Side-chain substitutions in a minibinder against a CHY-type domain

A lysine sits in a loop of the target, a CHY-type domain-containing protein, bringing a positive charge to a site that also holds acidic residues and a nonpolar patch of alanine, leucine, proline and valine. The binder is a helical miniprotein of 82 residues. All structures and binding effects described here are computed predictions, and none is a measurement.

The target sequence, which may be one domain of the protein, is: MRCKIGKVWVYGEELDQHSRCRHYQTERDIVAIKFPCCQQYWACYDCHAALSGHQPARWPQAKWDTTAILCGACGAELSIKDYFDCQFQCPVCNASFNPGCARHYHLYFEQ

The starting binder is: GNMVEILVNRLIRGINILRERIKKYKEGQKISKKAIQLAFRILRRMFKKLLKEYRISKRLKRRLKRAFRELEEAMEEAMGKI

Here is the predicted structure of the unmutated complex.
Amino acid sequence: MRCKIGKVWVYGEELDQHSRCRHYQTERDIVAIKFPCCQQYWACYDCHAALSGHQPARWPQAKWDTTAILCGACGAELSIKDYFDCQFQCPVCNASFNPGCARHYHLYFEQ
Amino acid sequence: GNMVEILVNRLIRGINILRERIKKYKEGQKISKKAIQLAFRILRRMFKKLLKEYRISKRLKRRLKRAFRELEEAMEEAMGKI
């Protein structure tokens, strides 16, 4: 139910060591996102819905300078703003992120 | 323990990756100046937090500080003041 990646715990269902979960298992599904409601990193929205026991909150745009994005490949932590600017590659280790995650940004971030 | 060494070695690897990207940028390869600057800001943040939050052996600390200083020099040479 949780895995340590870099210096933080990531929560989710059927996690691997790179933050893949039951719901998202492709090579590029390696991003975990901190939720403002609990300040914990979750492998995906569905993992939070399944396990957290509370309603998710989203990050207001005024808070997008907050460190809330984790690269599951190397453990680098990014601000939300830096994540939007990284063109789906980790700025630290160059691992590819899944561009399809952009279709789910409305679940994590207030736009 | 070994977690601190793992974190330091990962950070040094990230530093070395960025130094190689800076070298390629200076050689005229199509690498975004913005992407290099973003990577540097993130690595600097990680460097400062790691030194602040962990007790790191003298040897590892010297290696990390040398690596980061070399990155700073490469950034200044390629981008000017950082």

At the start, the binder's second helix supplies most of the interface. Its A39, I42, L43 and M46 cover target A76, L78, P91 and V92, while its R41 and R45 form salt bridges with target D82. Each design is made from the best one so far, called the incumbent, and compared with it.

What happens with R21Y and G28L, given that binder R21 in the first helix only grazes target P91 and N94, and binder G28 lies in a loop with no lasting contact? The design is about as likely to bind as the start, by the model. The binder adopts a different pose, in which neither new side chain settles against the target. The start remains the incumbent.

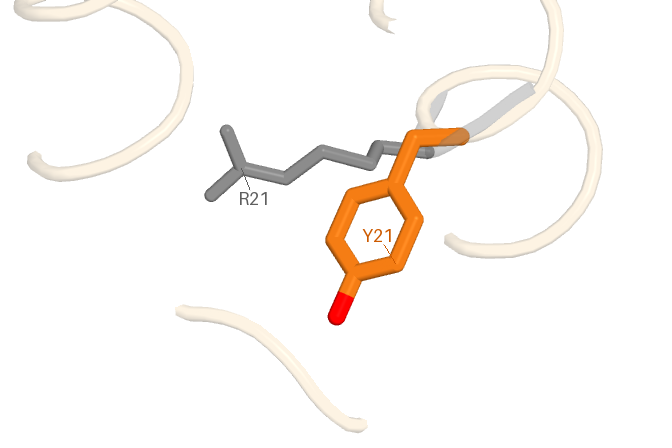
R21Y, with the old binder laid onto the new pose, shows the old side chain in gray and the new in orange, while target residues, blue in other close-ups, are too distant to be drawn. These views use one predicted model apiece and draw its polar contacts as dashes; a bond that most other predictions lack is treated as absent in the text.

What does A35Q do in the second helix, where the alanine has no regular partner on the target? This design is expected to be a stronger binder, and it becomes the incumbent. Q35 hydrogen bonds to the backbone of target D85 and rests against target C86 and Q87. Elsewhere, binder R10 gains a hydrogen bond to the backbone of target C74. Glutamine probably helps by carrying a polar amide across a gap that alanine cannot span.

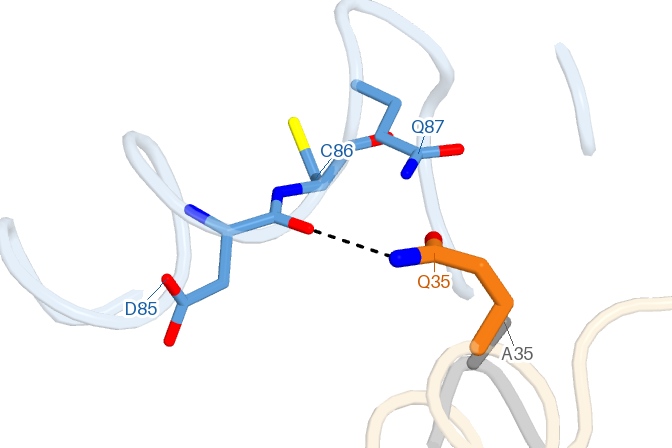
A35Q is shown with target D85, C86 and Q87.

How does K49E fare, reversing the charge of a second-helix lysine that lies near target K7? By the model, the design is far more likely to bind. E49 forms a salt bridge with K7, and turning repulsion into attraction is the likely reason. The gain comes even though E49 is near the acidic target E77 and three contacts lapse: binder R10 with target C74, and binder I42 and R45 with target D82. K49E joins A35Q in the incumbent.

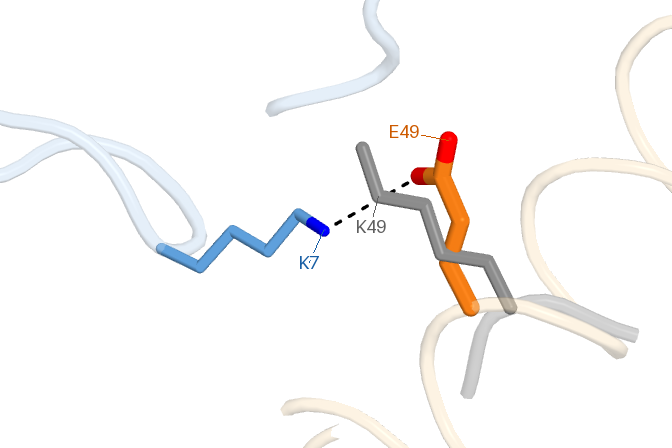
K49E is shown with target K7.

What follows from R21E and I22L in the first helix, where R21 brushes target P91 and N94 and I22 has no lasting contact? A weaker binder is expected, so neither is kept. E21 retains only a light touch on N94, and L22 stays off the target. Such marginal contacts do not explain the drop, and this design cannot separate the two substitutions.

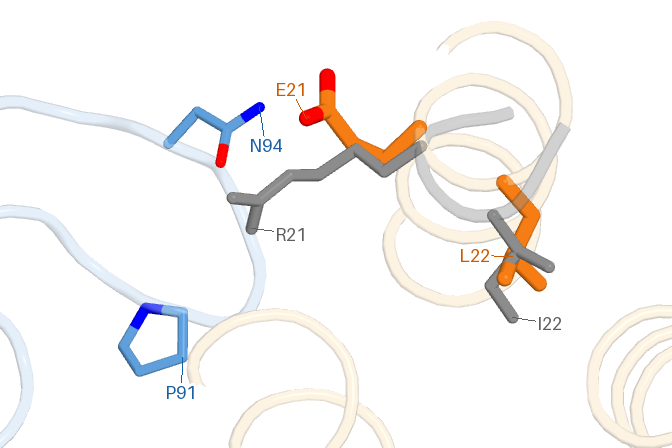
R21E and I22L are shown with target P91 and N94.

What about L7M with R10E, on first-helix residues that respectively lie against target G6 and K7 and skim target G6 and C74? The model finds binding about equally likely, and the incumbent stays. Binder M7 still rests on target K7, though no longer on G6, and E10 just reaches C74. This edge of the interface seems tolerant, unless the two effects cancel.

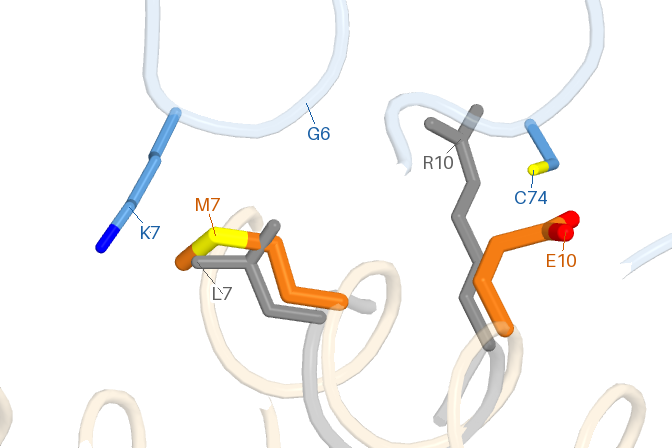
L7M and R10E are shown with target G6, K7 and C74.

What is the effect of E49Q, which neutralizes the glutamate that pairs with target K7 and neighbors target E77? The design is less likely to bind, by the model, and E49 is retained. Q49 makes only glancing contact with K7. Because glutamine is nearly the same size as glutamate, the comparison suggests that the negative charge itself is useful, beyond the removal of the original lysine.

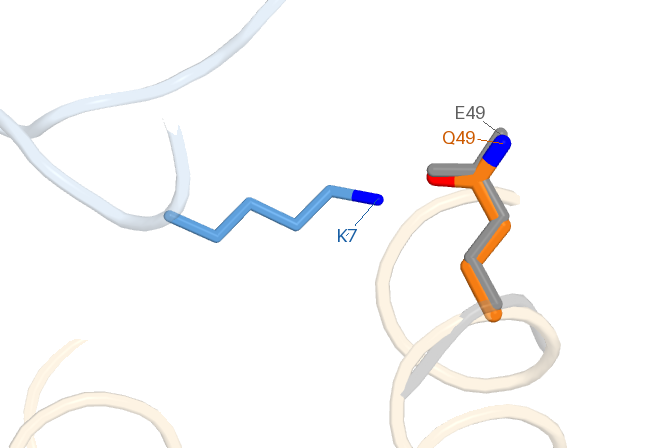
E49Q is shown with target K7.

How does the binder respond to I15M, at a first-helix position with no persistent target contact? It is expected to be neither stronger nor weaker. The methionine does not engage the target either, and one nonpolar side chain presumably stands in for the other. The incumbent keeps I15.

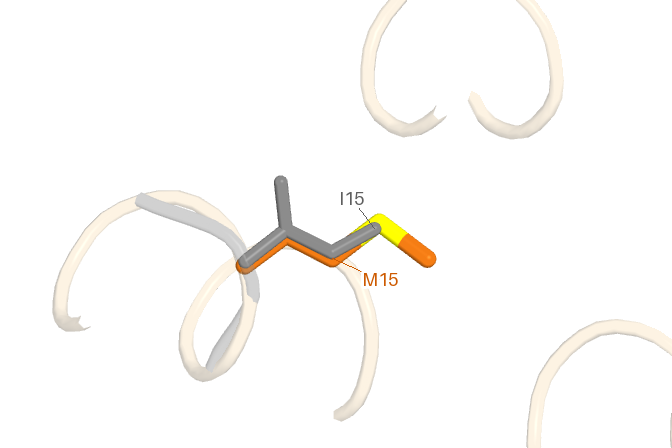
I15M is shown with no target residue near enough to draw.

What comes of R10M with R41L, when R10 lightly touches target G6 and C74, and R41 in the second helix forms a salt bridge with target D82? The result is expected to be a much weaker binder and is set aside. M10 lies against target C74 and G75, and binder I42 regains contact with D82, but L41 has no stable partner. Loss of the salt bridge is a plausible cause, although neither substitution is tested alone.

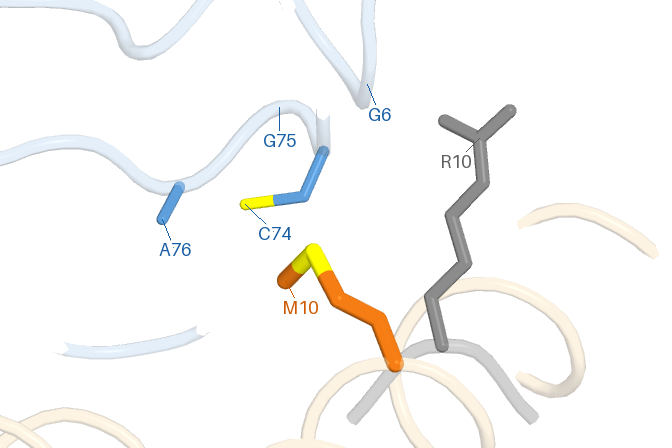
R10M is shown with target G6, C74, G75 and A76.

Where does R21M lead, replacing only the arginine that grazes target P91 and N94? By the model it makes binding less likely, so R21 stays. M21 keeps just a faint contact with N94. Arginine may offer a polar interaction there that methionine cannot, but the contacts give little explanation, and the earlier design containing Y21 holds level without it, in a different pose.

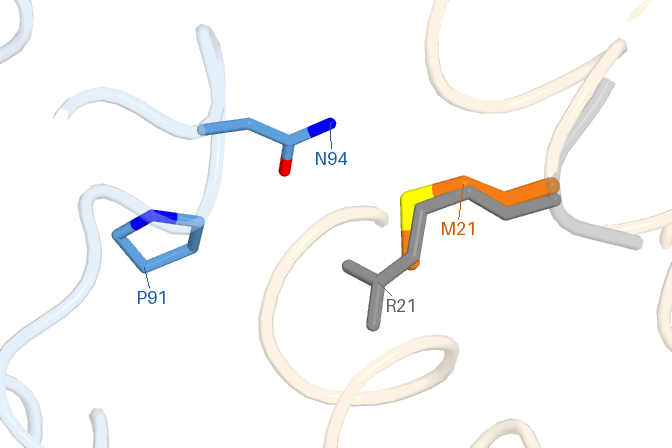
R21M is shown with target P91 and N94.

What does E53G do to a second helix whose E53 forms another salt bridge with target K7? It gives what is expected to be a weaker binder, and is not kept. G53 has no lasting contact with the target. The missing charge pair probably accounts for this, and glycine's flexibility may also loosen the end of the helix.

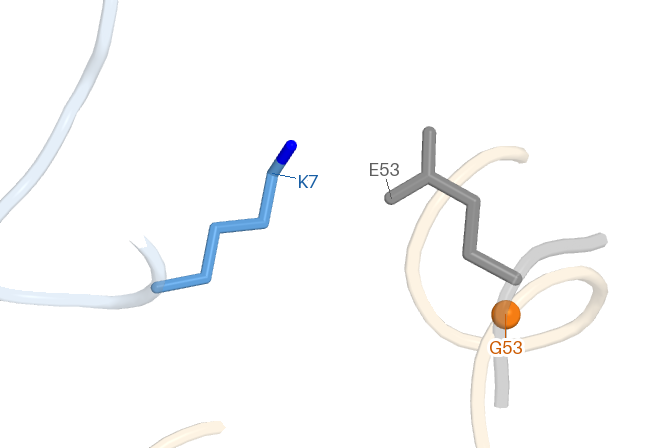
E53G is shown with target K7.

And what of E53Y, which puts an aromatic ring in place of that same partner of target K7? This design is far less likely to bind, by the model. Y53 finds no stable contact, and binder E49 loses its own salt bridge to K7 as well. Losing both bridges may be why tyrosine costs more than glycine. The incumbent keeps E53.

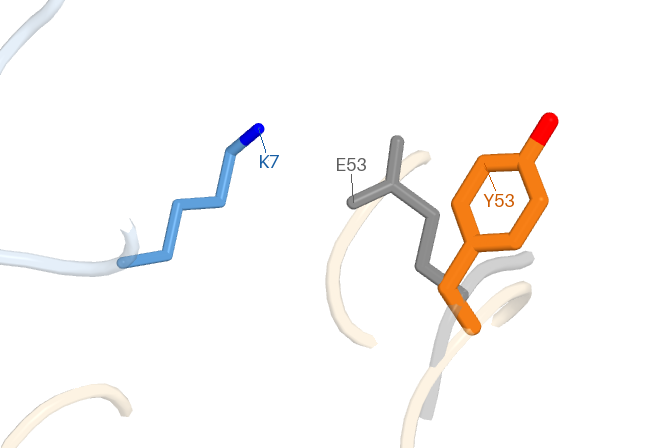
E53Y is shown with target K7.

How does R10V fare, shortening the arginine that skims target G6 and C74? The design is expected to be about as strong a binder as the incumbent, which stays. V10 just reaches C74. In this pose, arginine's length and charge appear to add little.

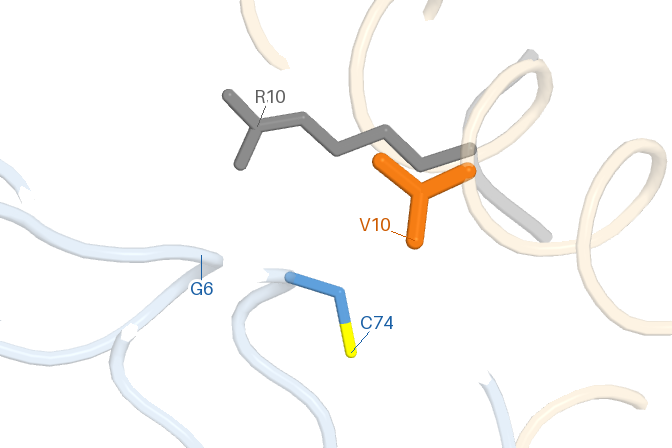
R10V is shown with target G6 and C74.

What happens with I17F and M46Y, where I17 in the first helix rests on target C93 and M46 in the second rests on target A76? A much weaker binder is expected, and both are dropped. F17 lies against target N94 instead of C93, while Y46 leaves A76 and only brushes target G75. The rigid rings may fit poorly where aliphatic side chains sit comfortably, but the loss cannot be assigned to either one.

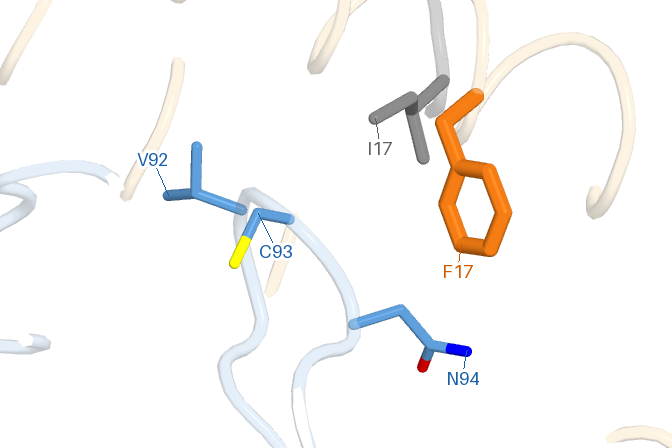
I17F is shown with target V92, C93 and N94.

What results from R10E with L38N, given that R10 grazes target G6 and C74, while L38 in the second helix lies across target D82, D85, C86 and P91? The design is more likely to bind, by the model, and both substitutions enter the incumbent. E10 only brushes C74, and N38 only brushes D82 and D85. Binder I42 regains contact with target D82, and binder Q35 loses contact with target Q87. A small polar amide may suit the two aspartates better than leucine does, but the contacts do not clearly explain the gain, and neither substitution is isolated.

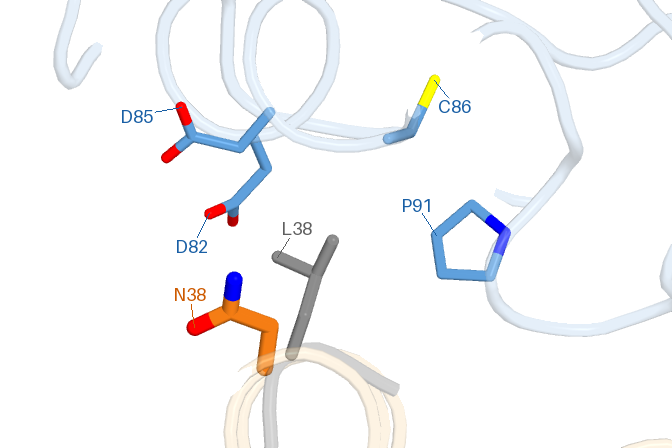
L38N is shown with target D82, D85, C86 and P91.

What about E10R with Y54Q, where E10 just reaches target C74 and Y54, in the loop after the second helix, leans on target K7? The model makes this design far less likely to bind, so the incumbent stands. The pose shifts, and R10 hydrogen bonds to the backbone of target G75 and meets target A76 and V92. Binder R21, Q35 and M46 also gain contacts. However, Q54 is disengaged, binder L7 leaves target G6 and K7, and Q35 loses its bond to target D85. The new contacts apparently fail to offset those lost, notably around K7, though either substitution could drive the shift.

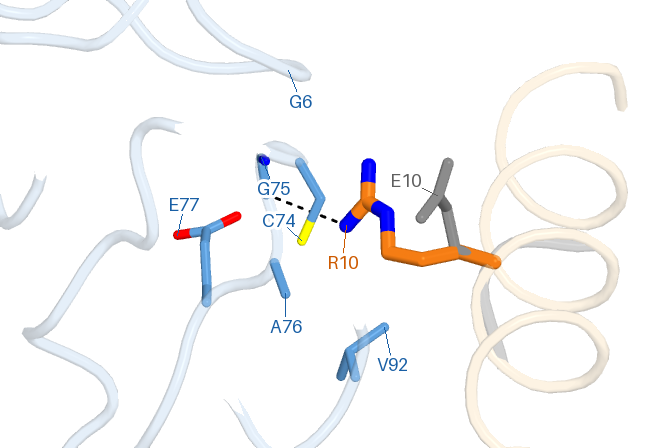
E10R is shown with target G6, C74, G75, A76, E77 and V92, with the old binder laid onto the new pose.

What does A74S do in the binder's third helix, where the alanine has no regular target contact? Expected binding strength is essentially unchanged, and the substitution is not carried forward. The serine also stays off the target. Binder Q35 trades its hydrogen bond to the backbone of target D85 for one to target Q87, seemingly an even exchange.

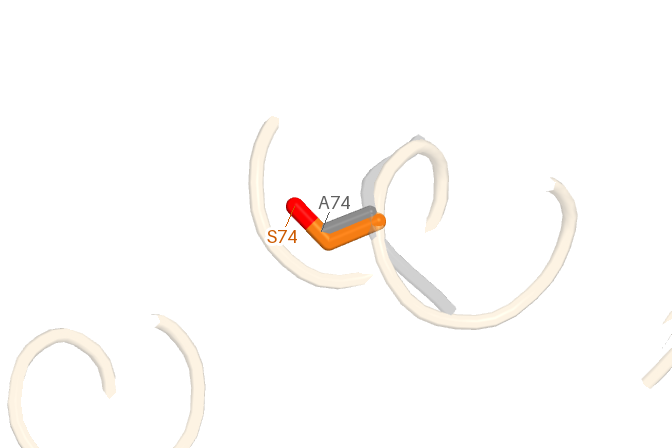
A74S is shown with no target residue near enough to draw.

How does M3I fare, early in the first helix where methionine lightly touches target K4? The design is about as likely to bind as the incumbent, by the model, and M3 remains. I3 grazes target K4 and G6, contacts probably too slight to matter.

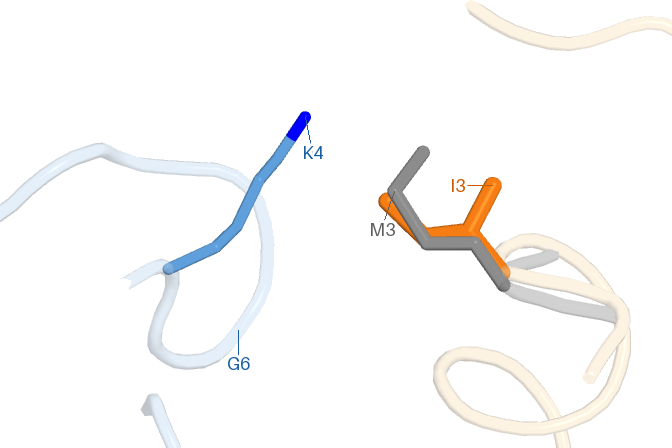
M3I is shown with target K4 and G6.

What is the effect of E49R, which replaces the glutamate bridging to target K7 near target E77? The design is expected to be a much weaker binder and is not kept. The model cannot place it reliably on the target, so no new contacts can be described. Repulsion from K7 is the likely cause, consistent with glutamate also outranking lysine and glutamine here.

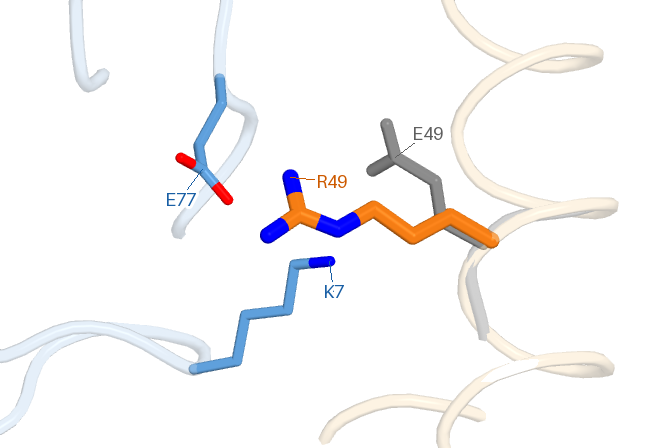
E49R is shown with target K7 and E77, with the variant laid onto the incumbent's pose.

The best design overall carries R10E, A35Q, L38N and K49E. It is expected to be a much stronger binder than the start, and its interface is predicted with confidence.

Its sequence is: GNMVEILVNELIRGINILRERIKKYKEGQKISKKQIQNAFRILRRMFKELLKEYRISKRLKRRLKRAFRELEEAMEEAMGKI

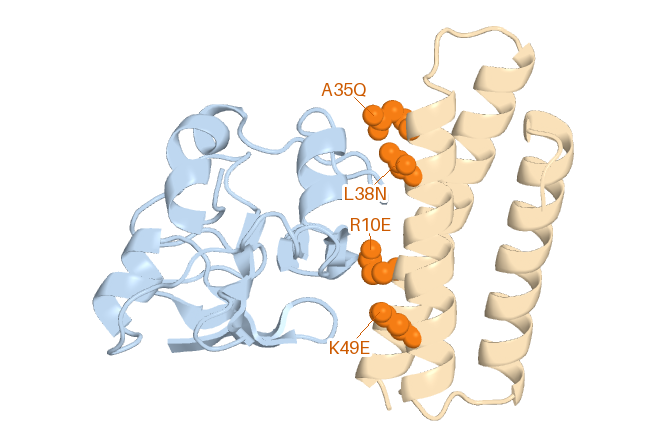
The whole final complex is shown with the target in pale blue, the binder in pale orange and the side chains that differ from the start as orange spheres.

What, then, does this target want from a binder? The predictions most clearly favor surrounding target K7, with glutamates at binder positions 49 and 53 to pair with its charge, and binder L7 and Y54 lying against it. They also favor a glutamine at 35 that reaches the backbone of target D85. The best design keeps R41 paired with target D82, and its R21 and R45 hydrogen bond to target N94 and the backbone of target E77, respectively. Its aliphatic I17, A39, I42, L43 and M46 cover target A76, L78, P91, V92 and C93. Binder E10 and N38 are favored as a pair, while binder positions 3, 15 and 74 tolerate the modest changes tried.

The predictions argue against a neutral or positive side chain at binder position 49, against removing the acid at 53, and against methionine at 21. On the less direct evidence of paired substitutions, they also discourage giving up R41 or Y54, and placing aromatic rings at both 17 and 46.